# Designing a minibinder against a LysR substrate-binding domain

The target was a LysR substrate-binding domain-containing protein from Streptomyces antibioticus.

Target sequence: MGAGADEGRRSVRLGRLDAVLAAGYPQVPEARVPGLYEEAVISDRIRLAVPPGHPLAGGEGPRDLAEFAGRPWLLDRASRLGRLALHLCADAGFVPDVVSDIGDMQAVFGLVSLGWGVALAPDLAPDRPGHPVVRVPLKGVDPVRRITLVVREGARNSPPVAALLPAVREAADELRRSARDRRA

Starting binder sequence: DDDDDDLRIYEDGDDLVIEYVDDDDGRTKTFRVGILWGDDDDDRPIRLVFIRLIARRYRRAARARR

Modelled complex:
């Protein structure tokens, strides 16, 4: 079982939590935990954050990831998002030049804004104030961070779960709208 | 009867805690939600904003049911 995903789900199964909103990545496999009800509530699209004024930032539409093979990359090899980045680059035919093992998304956006390199960026991760980046969609792949509400099977119809599901979806929609409005 | 306005919802670290009165047995119950547990790539400020938005939406939904 993966350490991070297993911690939340196991805490639900063991009764330490009644629910968890767990992030996962379809291309980074996670072990299943029996006895749980899981409902995907948000798909959080992942784009490539590039410096403003980067030649490939100004075009329309999705970019081939291989076009960034010669650029420095910011990722944390130990994180699931970093492993996703390495997987996507390998599928595109290259090994990225990782110039900093850094996982703090606000620090990553600061460094991208300063021109240090490119990085994967989930849409729900806000820009760092004063450090704008351009987020470009990727051609031929559609990486997502999937957020899933996880409860024990016997609790799936409980009143708190019924109120929580729309609350989570609405909160995520507001975050997504706010992120788009700031970038527009 | 307004005596059932015993919804408390608050943050406890990275958790959202909901204390509510169960309509079936009249008892106060606690429902604890871990927010983005297992997301080792998540930024703590995003998690906190998300928790607060969820709590606001939950309070609104709970008020509307009455």
């Amino acid at each position: 079982m993966g350490a991070g995903a297993d911690e939340g789900r196991r805490s639900v199964r063991l009764g330490r939590l009644d629910a968890v909103l767990a992030a996962g990545y379809p291309q980074v496999p996670e072990a299943r935990v029996p006895g749980l009800y899981e409902e995907a509530v948000i798909s959080d699209r992942i784009r490539l954050a590039v410096p403003p004024g980067h030649p490939l930032a100004g075009g329309e539409g999705p970019r081939d990831l291989a076009e960034f093979a010669g650029r420095p990359w910011l990722l944390d090899r130990a994180s699931r998002l970093g492993r996703l980045a390495l997987h996507l680059c390998a599928d595109a035919g290259f090994v990225p030049d990782v110039v900093s093992d850094i996982g703090d998304m606000q620090a990553v956006f600061g460094l991208v804004s300063l021109g240090w390199g490119v990085a994967l960026a989930p849409d729900l991760a806000p820009d760092r104030p004063g450090h704008p980046v351009v987020r470009v969609p990727l051609k031929g792949v559609d990486p997502v961070r999937r957020i899933t509400l996880v409860v024990r099977e016997g609790a799936r119809n409980s009143p708190p779960v019924a109120a929580l599901l729309p609350a989570v979806r609405e909160a995520a929609d507001e975050l997504r709208r706010s992120a788009r409005d700031r970038r527009a | 009867d307004d005596d059932d306005d015993d919804l408390r919802i608050y943050e406890d670290g990275d958790d959202l805690v909901i204390e509510y009165v169960d309509d079936d047995d009249g008892r106060t119950k606690t429902f604890r939600v871990g927010i983005l547990w297992g997301d080792d790539d998540d930024d703590r400020p995003i998690r906190l904003v998300f928790i607060r938005l969820i709590a606001r939406r939950y309070r609104r939904a709970a008020r509307a049911r009455r």

All structures and binding effects described here were predicted by computation, and none was measured.

## The edge strand and the helix face

When V33W and F50E were introduced together, the predicted complex was far weaker. V33, on the binder's third strand, had rested against target A19 and L164, while F50, on its helix, had nestled among target I42, A171, A172 and L175. The variant could not be placed reliably on the target, so its contacts are unknown. Crowding by tryptophan and a charge facing a nonpolar pocket are both plausible causes. The starting design remained the running best.

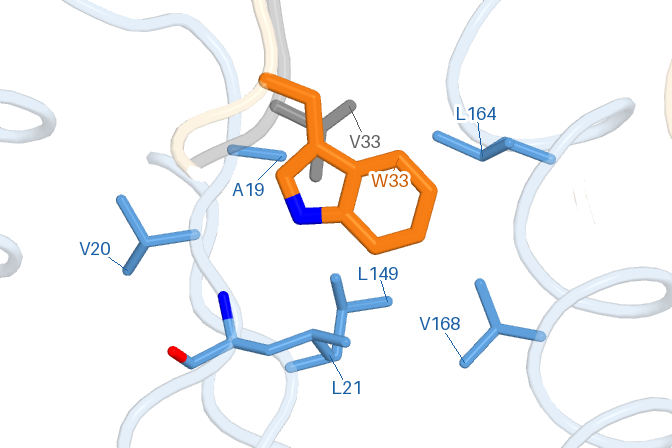
V33W near target A19, L21 and L164, with the old side chain gray, the new one orange and target residues blue. Dashes in these pictures mark polar contacts in a single prediction; the text follows the consensus of the predictions, so the two can differ.

The D15E and I54L variant brought neither gain nor loss in predicted binding and was not kept. On the binder's second strand, the longer E15 reached target L17, which D15 had only grazed. On the helix, L54 retained the isoleucine's contact with target V168 and added L164 and A167. Touching more residues did not by itself make a better design.

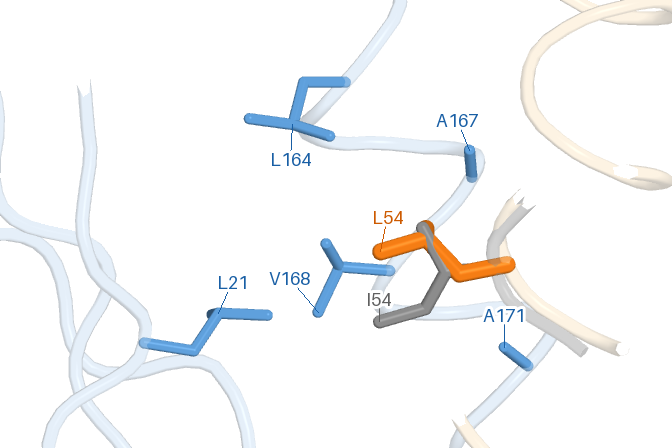
I54L beside target L164, A167 and V168.

## The acidic loop and the ends of the helix

Following D43R, the target was predicted to be bound about as well as by the running best, which stayed in place. Binder D43, early in the helix, had no steady partner, whereas arginine formed a salt bridge with target D104. Nearby polar contacts were reshuffled: binder D41 gained a bridge to target R145, but binder D39 lost one to target R80. These changes may have cancelled out.

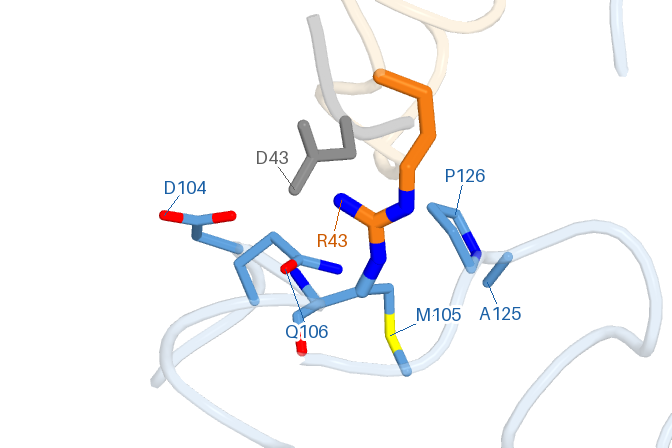
D43R near target D104, M105 and Q106.

The sequence containing D41R and Y58Q bound far more loosely in the prediction and was discarded. At the start of the binder's helix, D41 had hydrogen-bonded to target Y25, S79 and the backbone of R80 and L81; arginine merely brushed target G103. Toward the other end, Y58 had lain against target P160, A163 and L164, while glutamine hardly reached A163. Both positions lost their hold, so neither can take the blame alone.

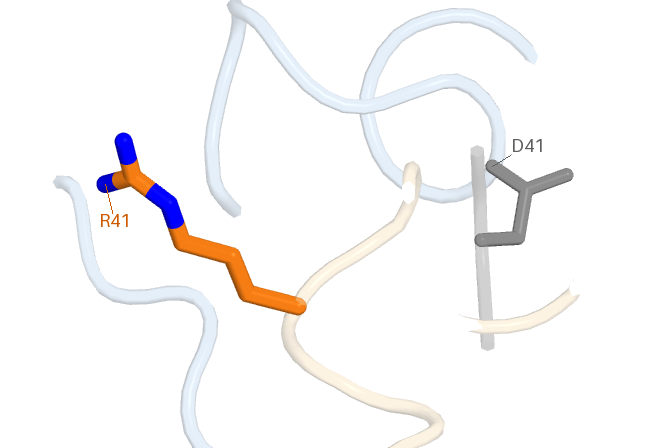
D41R, with the old binder laid onto the new pose and no target residue close enough to draw.

Applied to this binder, D15Y and G38Y were predicted to be detrimental to binding, and both were dropped. Y15 found no stable partner. In the binder's loop, G38 had skimmed target G4, A5 and R80, whereas Y38 leaned on target R145, and neighbouring binder W37 lost target E7 and G8. The loop may have needed glycine's flexibility, although that mutation was not tested alone.

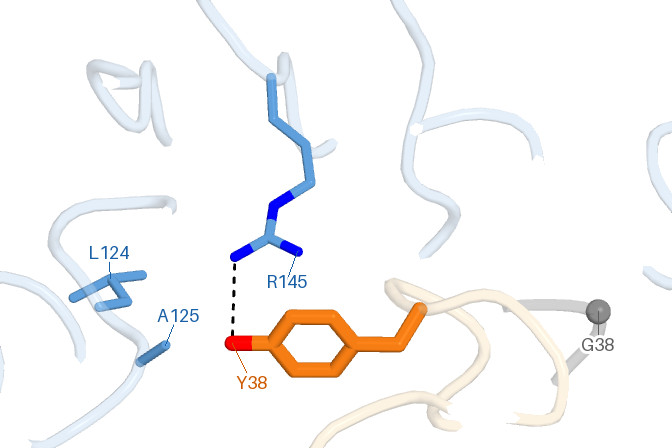
G38Y near target L124, A125 and R145, with the old binder laid onto the new pose.

D43L seemed to help binding in the prediction and was carried forward as the new running best. Where aspartate had made no lasting contact, leucine settled against target L124 and R145. Binder D40 also engaged target Y25 and R145, although binder D41 let go of Y25 and L81. Since arginine at position 43 had brought no gain, the site appeared to favor a compact nonpolar group, which can lie against both a leucine and the hydrocarbon stem of an arginine.

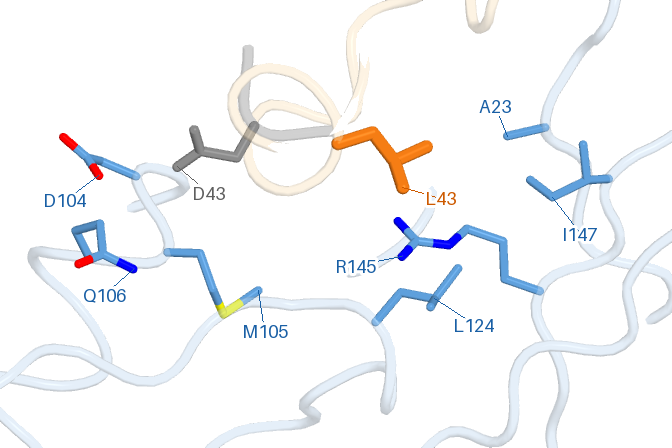
D43L among target A23, L124, R145 and I147.

## The central helix and the strand–loop junction

When D15N and F50R were introduced, the modelled complex was far weaker, and the pair was rejected. Binder N15 only grazed target L17, as aspartate had. F50 had filled the pocket formed by target L21, I42, A171, A172 and L175, but R50 instead paired with target E174. The binder shifted, and its L53 lost target A171, E174 and L175. A salt bridge was probably poor compensation for a buried aromatic ring.

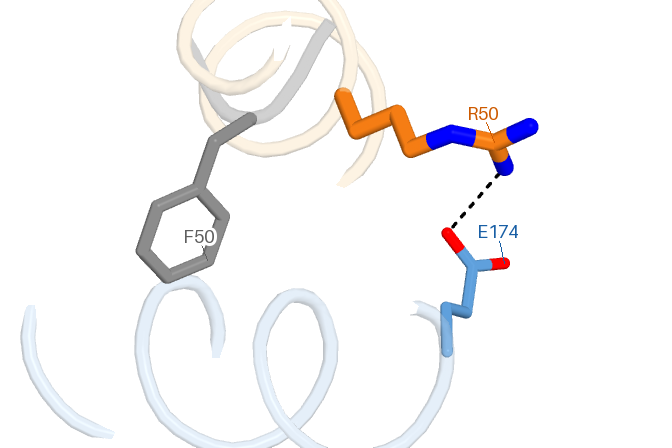
F50R and target E174, with the old binder laid onto the new pose.

The R60I variant was predicted to bind no better and no worse, and it was not adopted. R60, late in the binder's helix, had formed a salt bridge with target E170, while isoleucine made no steady contact. That bridge apparently contributed little, as is common for charge pairs exposed to water.

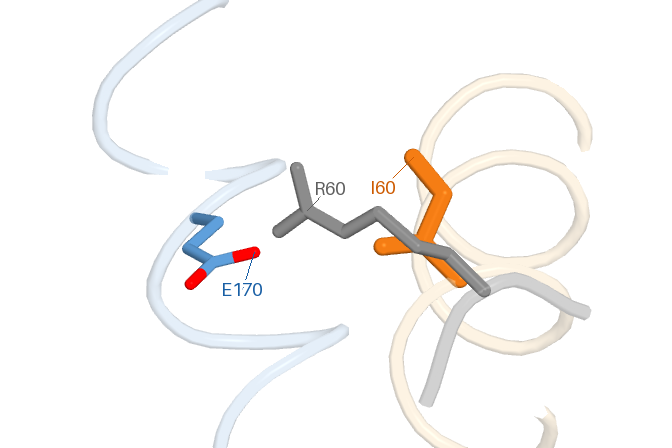
R60I near target E170.

Following W37Y and L53R, the target was expected to be bound better than by the running best, and both mutations were carried forward with D43L. In the binder's loop, W37 had touched target A3, E7, G8, S11 and L17. Y37 exchanged E7 and S11 for G4 and V20, hydrogen-bonded to target R16, and made backbone hydrogen bonds with target L21 and A23.

On the helix, L53 had contacted target A171, E174 and L175. R53 kept A171 and formed a salt bridge with E174, despite coming near the like charge of target R177. The extended backbone pairing, the new bridge or both could explain the gain.

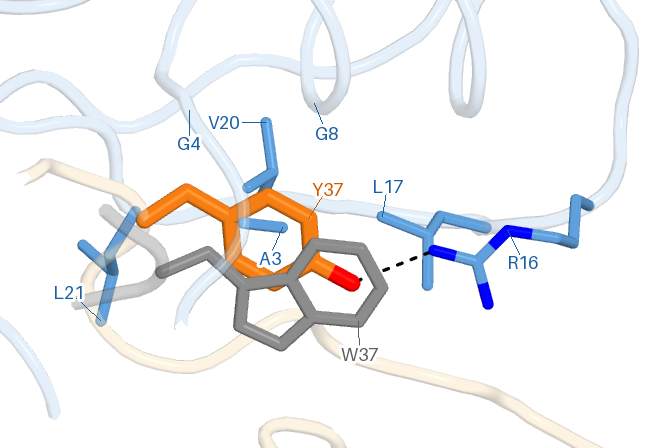
W37Y among target A3, G4, R16, L17, V20 and L21.

The sequence containing F50H and Y58F was computed to bind far more loosely and was set aside. In the running best, binder F50 touched target L21, I42, I147, V168, A171 and L175; the smaller, more polar histidine kept only V168. Binder F58 stayed against target P160 and A163 but lacked the hydroxyl that had bonded to the P160 backbone. Poor filling of the pocket seemed the likelier cause, though the two effects were not separated.

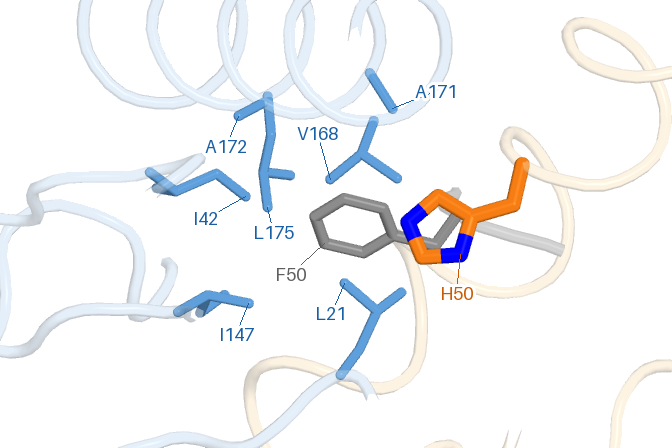
F50H among target L21, I42, I147, V168, A171 and L175.

Applied to the running best, L36W and R53Y were predicted to be neutral for binding and were not retained. Binder loop position 36 preserved its backbone pairing with target L21, while its other contacts moved from target I147 to E7, G8, L17 and V20. Binder Y53 gave up the salt bridge and lay across target E170, A171 and E174. Either both sites tolerated aromatic rings, or opposing effects balanced.

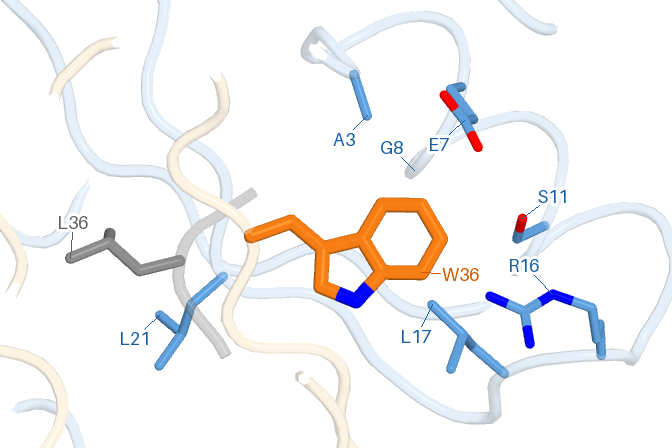
L36W near target E7, G8, L17 and L21.

D15Y with G34K seemed to hurt predicted binding severely, so neither was kept. Binder Y15 traded a salt bridge with target R16 for contact with L17. On the third strand, K34 maintained glycine's backbone bonds to target A19 and L21 and also pressed on L17, while binder V33 lost target L164. The missing bridge or crowding along the strand may have mattered, but the contacts did not clearly explain so large a loss.

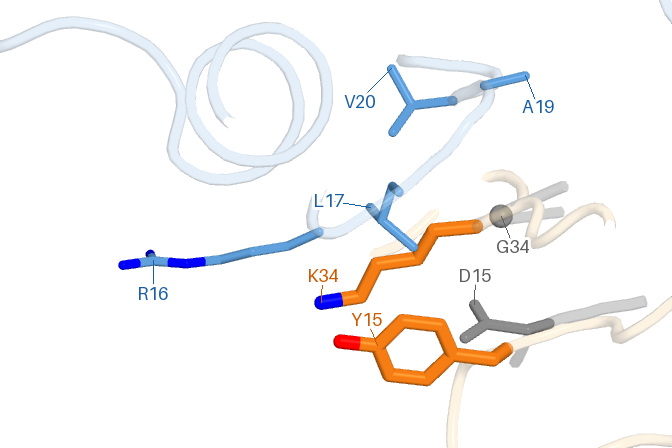
G34K and D15Y near target R16, L17, A19 and V20.

## Side chains along the helix

When Y58W was introduced, the predicted complex was about as tight as before, and tyrosine stayed. Binder Y58 had hydrogen-bonded to the backbone of target P160 and touched A163. Tryptophan rested on both without that bond, suggesting that a broad ring could serve in place of the hydroxyl.

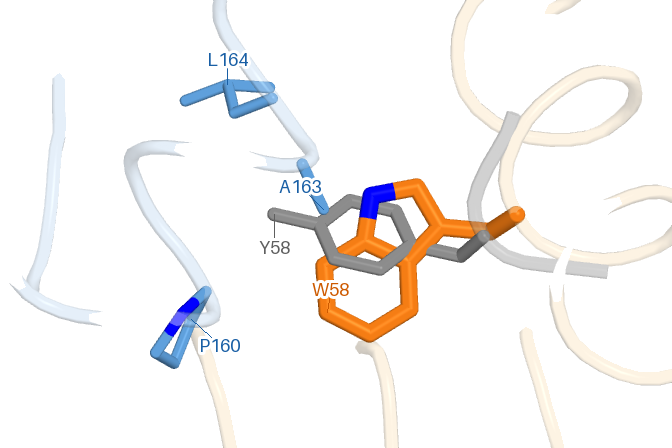
Y58W beside target P160, A163 and L164.

The F50D variant was predicted to bind worse and was dropped. Aspartate held none of phenylalanine's contacts in the target's nonpolar pocket, and the binder shifted. This mutation isolated position 50, and its outcome agreed in direction with the paired variants carrying glutamate, arginine or histidine there. The likely reason is that polar groups are costly to remove from water and gain little from such a pocket.

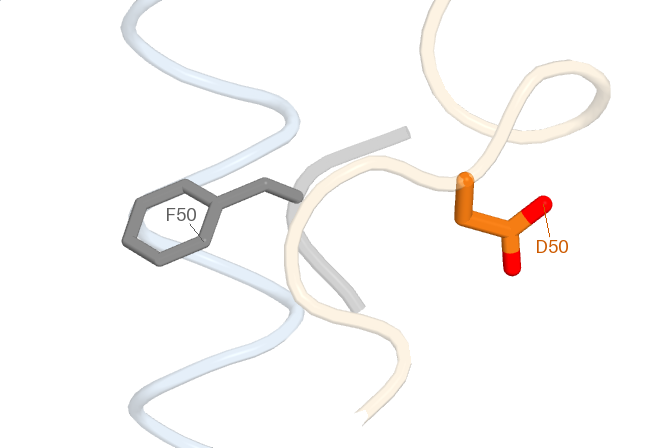
F50D, with the old binder laid onto the new pose and no target residue near enough to show.

Following L43D and R53L, the target was predicted to be bound worse than by the running best, which was retained. Both mutations restored starting residues. Binder D43 formed a salt bridge with target R145 in place of leucine's contacts with A23 and R145, while binder L53 still touched target A171 and E174 but could not form a bridge. The loss fitted the earlier benefit of D43L and left the separate contribution of R53 unresolved.

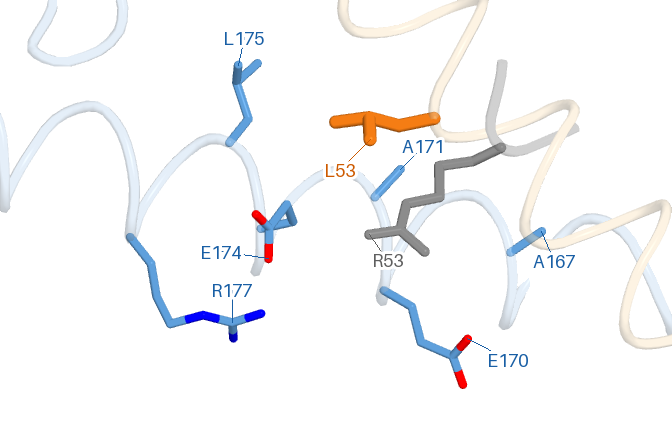
R53L near target A171, E174 and R177.

## The interface as a whole

The best design overall carried W37Y, D43L and L53R. It was predicted to bind better than the start, and its interface was modelled with confidence.

Final binder sequence: DDDDDDLRIYEDGDDLVIEYVDDDDGRTKTFRVGILYGDDDDLRPIRLVFIRRIARRYRRAARARR

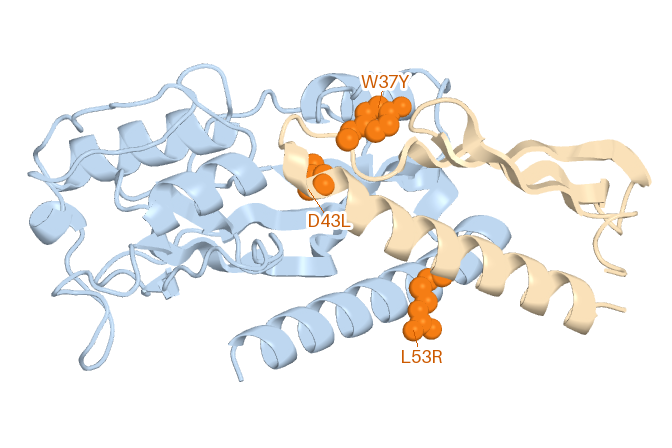
The final complex, with the target pale blue, the binder pale orange and the side chains changed by W37Y, D43L and L53R as orange spheres.

The predictions favored a binder whose third strand and adjoining loop paired backbone to backbone with target D18, A19, L21 and A23, and whose helix covered the neighbouring nonpolar surface. The clearest side-chain preferences were phenylalanine at binder position 50, in the pocket around target L21, I42 and L175, and leucine at 43, beside target R145. Binder Y37 and R53 were favored as a pair, offering a hydrogen bond to target R16 and a positive charge to target E174. Position 58 accepted tyrosine or tryptophan, and the salt bridge from position 60 was dispensable.

Above all, the predictions argued against charged or polar residues at binder position 50. On the less direct evidence of paired mutations, they also discouraged large side chains in place of V33, G34 or G38, tyrosine at 15, and charge reversal at 41 combined with loss of the ring at 58.